# Designing a nanobody against a Bacillaceae antibiotic biosynthesis monooxygenase family protein

Target: MYYHIAYGTKDFLQTLMKKYENEQGDFYLLEGHEDSVLLHKTSNETLFESGHTYEVIEESGGFEGANFIVFNNIPVSSEGRPVFEDRFKQRAGLVEKEPGCAGLLILRPKDTETYIISSMWVDERDFEAWKESKSYEKAHKGKGTSEGLPQTIFTGKPFLRSFHLEQKAEK

Starting nanobody, numbered sequentially along the chain: QVQLQESGGGLVQAGGSLRLSCAASGNVSIIIGMGWYRQAPGKEREFVAGILFDITSYADSVKGRFTISRDNAKNTVYLQMNSLKPEDTAVYYCAALGIIIWMLYWGQGTQVTVSS

All structures and binding outcomes here are computed predictions, not measurements.

## Design 1

G50A with T56A in CDR2: keep or toss? Either, as predicted binding is about the same, and the starting design remains the current lead. Ala50 rests against the target's Leu149, which glycine only grazed, while Ala56 gives up a faint contact with Pro150. Neither small change appears to matter much.

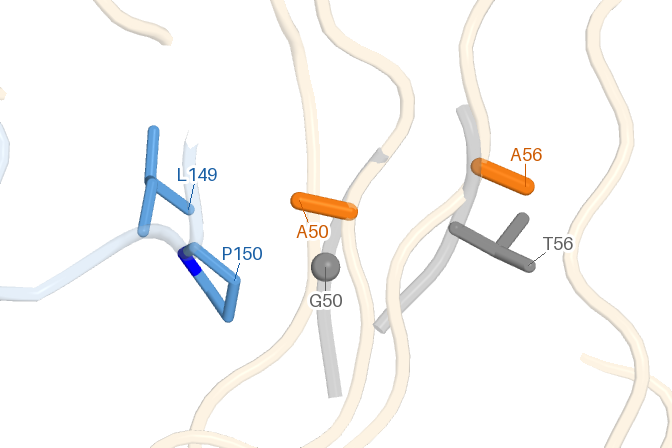
G50A and T56A near Leu149 and Pro150, with old side chains gray, new ones orange and target residues blue. Throughout, dashed lines are the polar contacts of just the one model drawn; the description keeps to bonds found in a majority of the models.

## Design 2

How do I55Q in CDR2 and Y105G in CDR3 affect the favourability of binding? It is predicted to go down. In the current lead, Ile55 lies against the target's Pro150 and Tyr105 against its Lys134. The variant has no reliable binding pose. Glutamine is more polar and glycine has no side chain, so either could cost nonpolar contact.

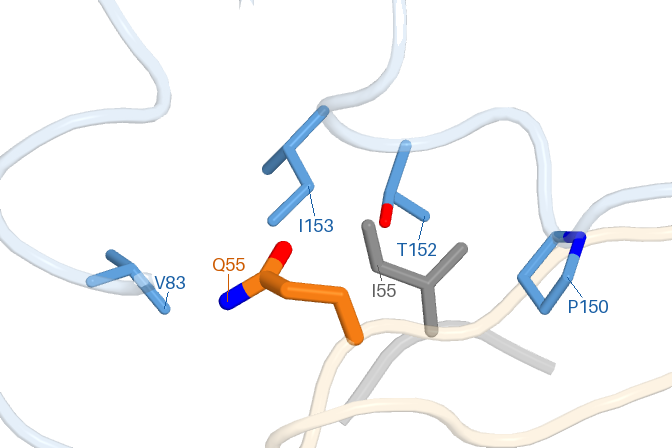
I55Q beside the target's Val83, Pro150 and Ile153.

## Design 3

Does the variant with F53I in CDR2 and W102Y in CDR3 outperform the current lead? No, it is predicted to underperform. Phe53 covers the target's Val83, Phe84, Arg87, Ile153 and Phe154. Trp102 meets Ile74, Phe154 and Pro158 and hydrogen-bonds to Ser146. Shrinking both may leave this largely hydrophobic surface underfilled, though the variant's placement is too uncertain to tell.

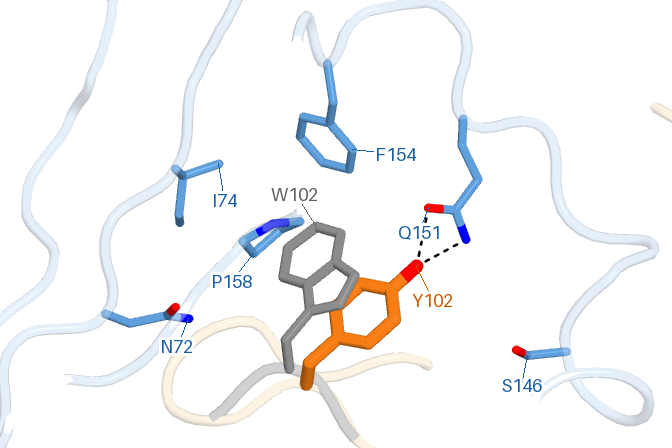
W102Y among the target's Ile74, Ser146, Phe154 and Pro158.

## Design 4

Do N27K in CDR1 and L104T in CDR3 help or harm binding? Neither, by the prediction, so the current lead stands. Asn27 hydrogen-bonds to the target's Glu98 and Leu94 backbone, whereas lysine simply leans on Glu98. Leu104's contacts with the target's Thr145 and Ser146 give way to glancing ones. These interactions seem dispensable, unless the mutations offset each other.

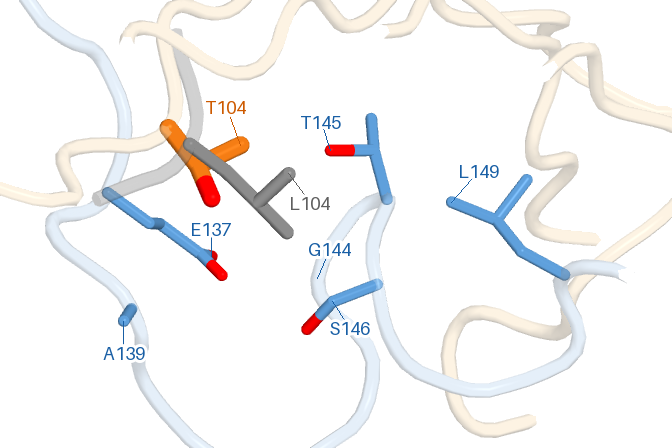
L104T near the target's Glu137, Gly144, Thr145 and Ser146.

## Design 5

Do S29F and I32L in CDR1 favour or disfavour binding? They favour it in the model, and this design becomes the current lead. Ser29 touched only the target's Arg91. Phenylalanine also reaches the target's Phe88, Val95, Leu104 and Ile106, a hydrophobic patch spanning helix and strands. Leu32 brushes Phe84, Arg87 and Phe88, where isoleucine brushed only Arg87. Burying the new ring is the likelier cause, although the mutations are not tested apart.

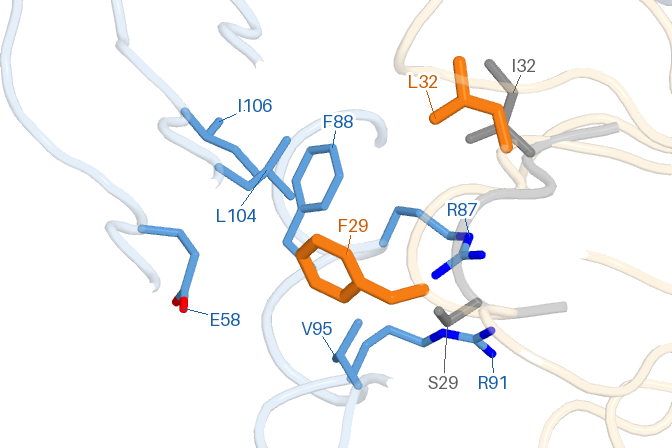
S29F and I32L by the target's Arg87, Phe88, Val95, Leu104 and Ile106.

## Design 6

What binding outcome is expected from I101F and L104K in CDR3? It is likely to be severely impaired. The binder's Ile101 sits among the target's Phe127, Trp130, Lys131 and Leu160, and its Leu104 touches Thr145. No dependable pose emerges. A rigid ring may overcrowd the site around 101, but the new charge at 104 could also be responsible.

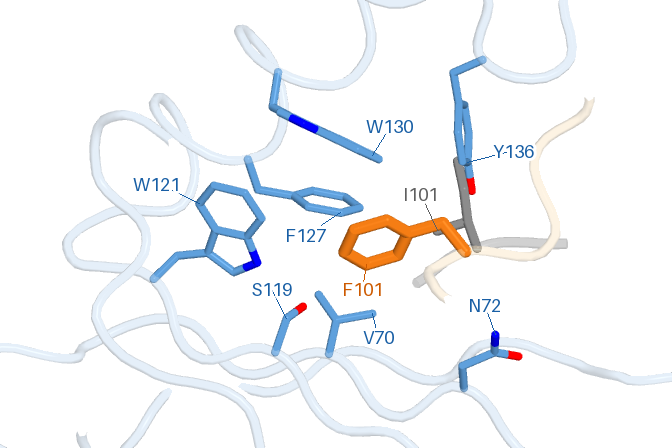
I101F near the target's Phe127, Trp130 and Tyr136.

## Design 7

L52D with F53I in CDR2: keep or toss? Toss, since predicted binding worsens. Leu52 contacts the target's Pro150, Gln151 and Phe154, and aspartate keeps only Pro150. Of the helix and loop residues under Phe53, isoleucine keeps only Val83. Nonpolar contact shrinks at both positions, and a carboxylate probably suits this greasy surface poorly.

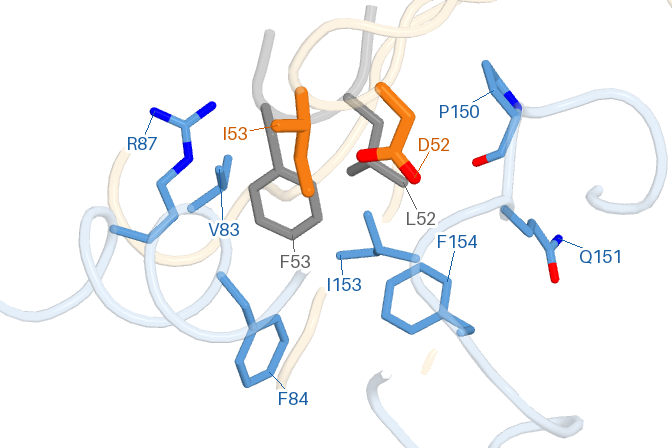
L52D and F53I facing the target's Val83, Phe84, Pro150 and Phe154.

## Design 8

How do I30F in CDR1 and I101T in CDR3 affect the favourability of binding? It is predicted to go up, and both pass into the current lead. Ile30 only skimmed the target's Trp130, while phenylalanine settles against Val95, Glu98 and Trp130. Thr101 loses Lys131 but keeps isoleucine's contacts with Phe127, Trp130 and Leu160. The binder's Gln1 also gains a hydrogen bond to the Trp130 backbone. Fuller coverage of that tryptophan may explain the pair's gain.

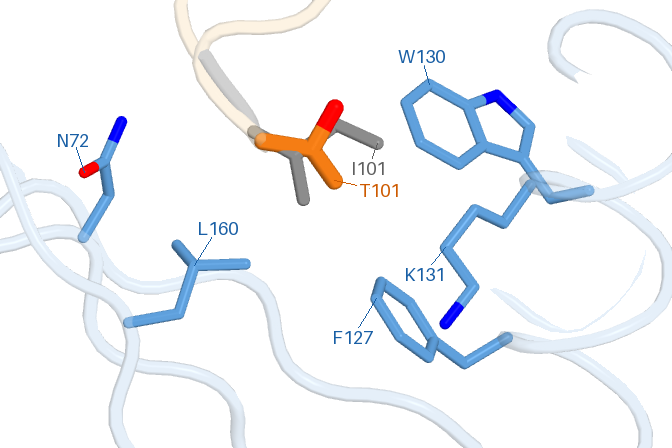
I101T beside the target's Phe127, Trp130, Lys131 and Leu160.

## Design 9

Does the variant with V28T in CDR1 and I99Y in CDR3 outperform the current lead? No, its modelled binding is weaker. Thr28 preserves valine's backbone hydrogen bond to the target's Arg87. Tyr99, like isoleucine, bonds through its backbone to Asn72 and touches Phe88 and Ile117. These unchanged contacts do not explain the drop, though the binder's Phe30 does lose touch with Trp130.

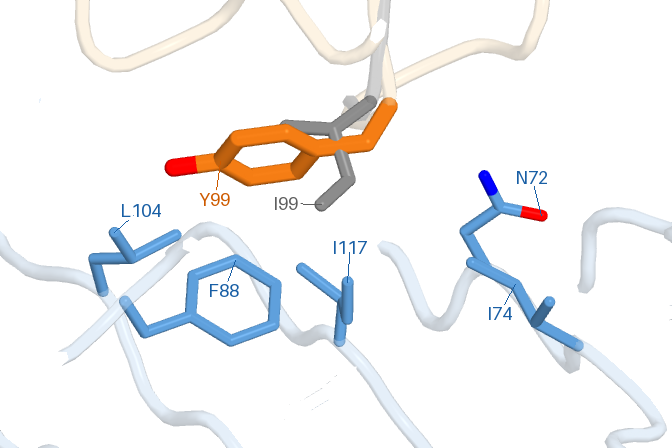
I99Y among the target's Asn72, Phe88 and Ile117.

## Design 10

Do L32I in CDR1 and L97Y in CDR3 help or harm binding? They are predicted to harm it greatly. Leu32 rests on the target's Arg87 and Leu97 on its Leu149, and the variant cannot be placed with confidence. Isoleucine occupied position 32 in earlier designs that did dock, so the bulkier tyrosine is the stronger suspect.

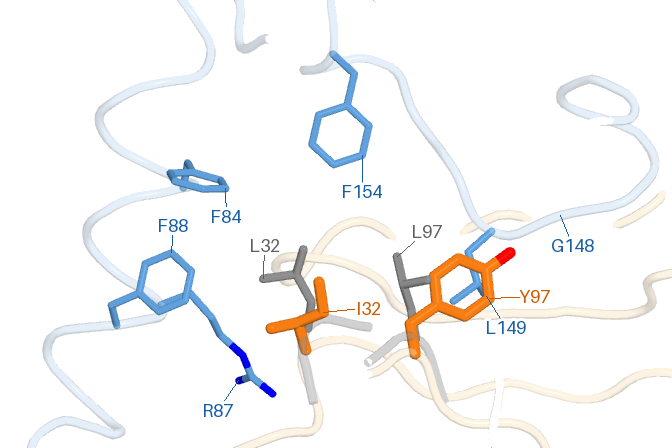
L32I and L97Y near the target's Arg87, Leu149 and Phe154.

## Design 11

Do G33N in CDR1 and G50D in CDR2 favour or disfavour binding? The model has them strongly disfavouring it. Both glycines lie lightly against the target's Leu149 loop. Asn33 adds firmer contact and a hydrogen bond to the Gly148 backbone, but Asp50 finds no charged partner. The binder's Phe47, Leu52 and Phe53 lose Gly148, Phe154 and Phe84, respectively. Since alanine was tolerated at 50, charge or extra bulk may be unsettling the fit here.

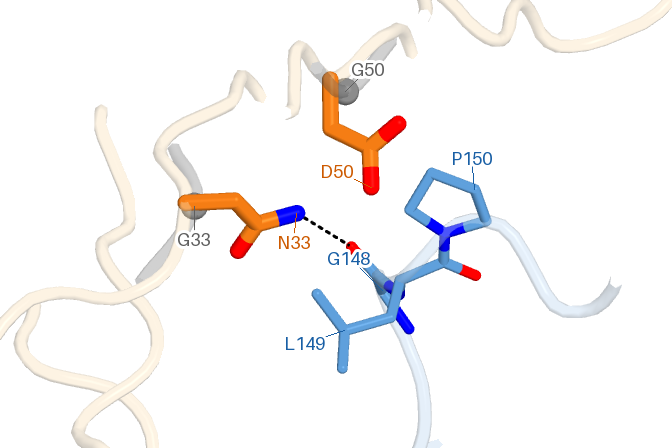
G33N and G50D against the target's Gly148, Leu149 and Pro150.

## Design 12

What binding outcome is expected from F29L in CDR1 and F53I in CDR2? It is likely to be impaired. Leu29 touches the target's Arg91 and Leu94, abandoning the patch of Phe88, Val95, Leu104 and Ile106 that phenylalanine filled. Ile53 holds Val83 and Phe84 but loses Ile153. The binder's Val28 also loses its backbone bond to Arg87, and Phe30 leaves Trp130, suggesting that the ring at 29 helps seat CDR1.

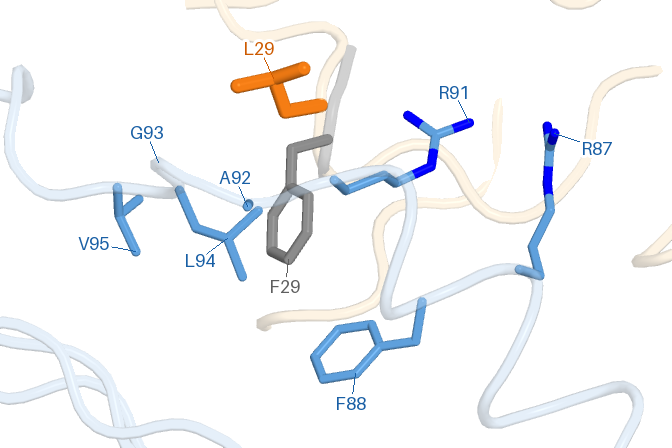
F29L near the target's Phe88, Arg91, Leu94 and Val95.

## Design 13

N27Q in CDR1 with I100W in CDR3: keep or toss? Toss, as predicted binding falls sharply. Asn27 hydrogen-bonds to the target's Glu98, and Ile100 fits against Ser119 and Trp130. No trustworthy pose is found. Position 27 accepted lysine earlier, which points toward tryptophan being too large for the space at 100.

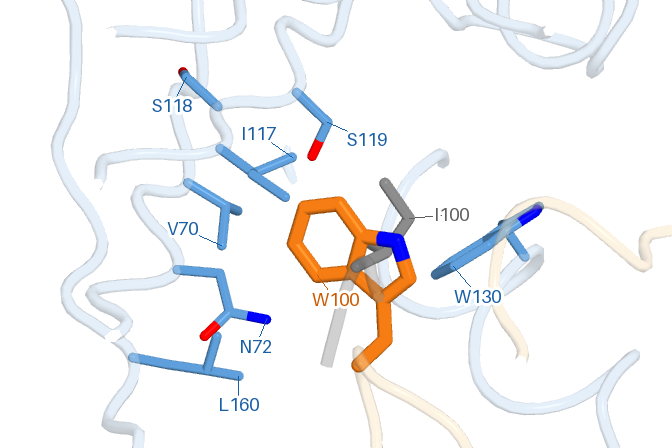
I100W among the target's Asn72, Ser119 and Trp130.

## Design 14

How do F53G in CDR2 and G98N in CDR3 affect the favourability of binding? It is predicted to go up, making this the current lead. Gly53 gives up the target's Phe84 and Ile153 and scarcely reaches Val83. Position 98 had no stable contact, but asparagine lies against the target's Tyr136 and hydrogen-bonds to it. That bond may outweigh the lost ring, or glycine may let CDR2 relax. Either way, Phe53 appears not to be essential.

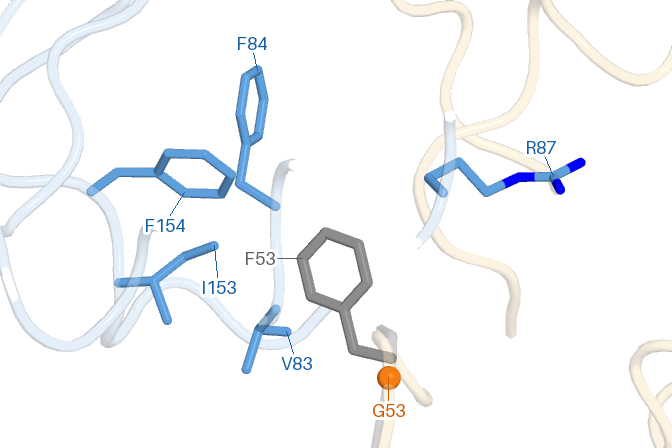
F53G opposite the target's Val83, Phe84 and Ile153.

## Design 15

Does the variant with I99Y and M103G in CDR3 outperform the current lead? No, it is predicted to underperform. Tyr99 retains the backbone bond to the target's Asn72 and contacts with Phe88 and Ile117, but loses Phe84. Gly103 removes most of methionine's contact with Tyr136. The binder's Phe29 also slips off Phe88 and Arg91. Both designs with Tyr99 disturb CDR1 contacts, hinting that its ring crowds that loop.

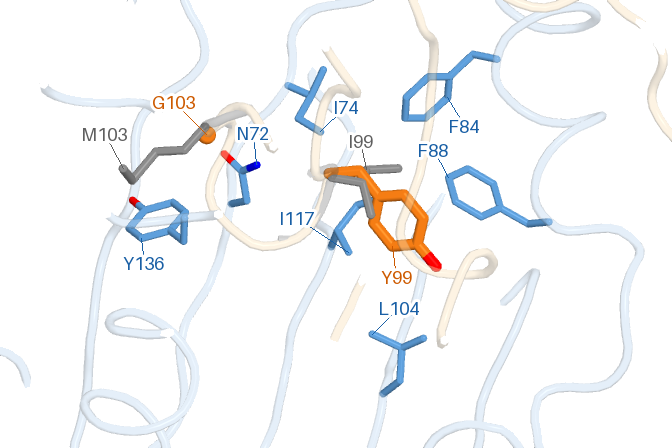
I99Y and M103G near the target's Phe84, Phe88, Ile117 and Tyr136.

## Design 16

Do L52A in CDR2 and I100Y in CDR3 help or harm binding? They do considerable harm in the prediction. Ala52 trades leucine's contacts with the target's Pro150 and Phe154 for Ile153. Tyr100 keeps Trp130, reaches Ile117 and hydrogen-bonds to Ser119 and, through its backbone, Asn72. Yet the binder shifts, and its Gln1 loses bonds to Glu98 and Trp130. The ring may fit only by displacing the nanobody, while alanine weakens the CDR2 grip.

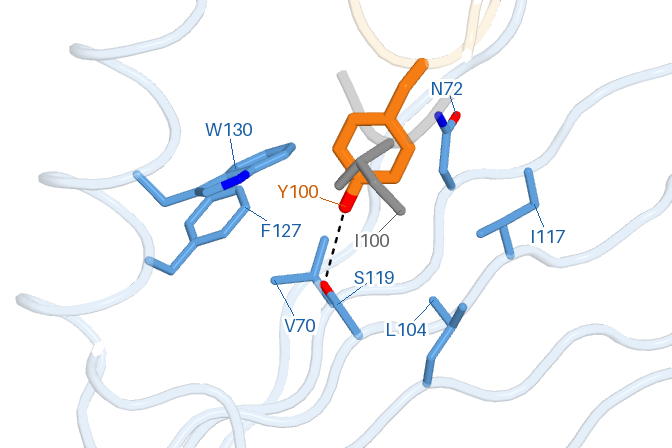
I100Y among the target's Asn72, Ile117, Ser119 and Trp130.

## What this target wants from a binder

The best overall is design 14, carrying S29F, I30F, I32L, F53G, G98N and I101T. It is predicted to bind far better than the start, with moderate confidence in its interface.

Final sequence: QVQLQESGGGLVQAGGSLRLSCAASGNVFFILGMGWYRQAPGKEREFVAGILGDITSYADSVKGRFTISRDNAKNTVYLQMNSLKPEDTAVYYCAALNIITWMLYWGQGTQVTVSS

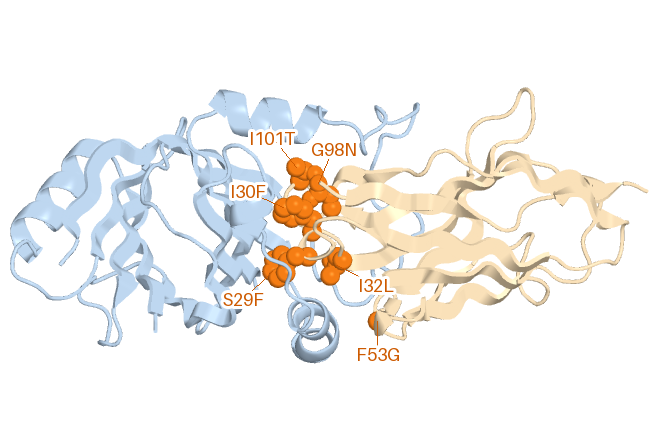
The final complex, with the target pale blue, the binder pale orange and mutated side chains as orange spheres.

The predictions favour aromatic rings in CDR1: Phe29 against the target's Phe88, Leu104 and Ile106, and Phe30 against its Trp130. Beside them, the binder's Leu32 covers Phe84, Arg87 and Phe154.

In CDR3 they favour moderately sized side chains. Ile99 meets the target's Phe84, Phe88 and Ile117 and bonds through its backbone to Asn72, while Ile100 and Thr101 sit against Trp130. The polar Asn98 and Thr101 both hydrogen-bond to the target's Tyr136. The larger Trp102 spans Ile74, Phe154 and Pro158.

Along the target's loop from Gly148 to Phe154, the predictions favour nonpolar partners in the binder's Phe47, Leu52 and Ile55, with small residues at 33 and 50. Position 53 can do without a side chain, at least alongside Asn98.

Designs are predicted to fare worse with aromatics at binder positions 97 or 99 to 101, aspartate at 50 or 52, isoleucine at 53, or leucine replacing Phe29. Because all mutations come in pairs, each preference is an inference, but new hydrogen bonds do not seem to rescue a design whose surrounding fit is disturbed.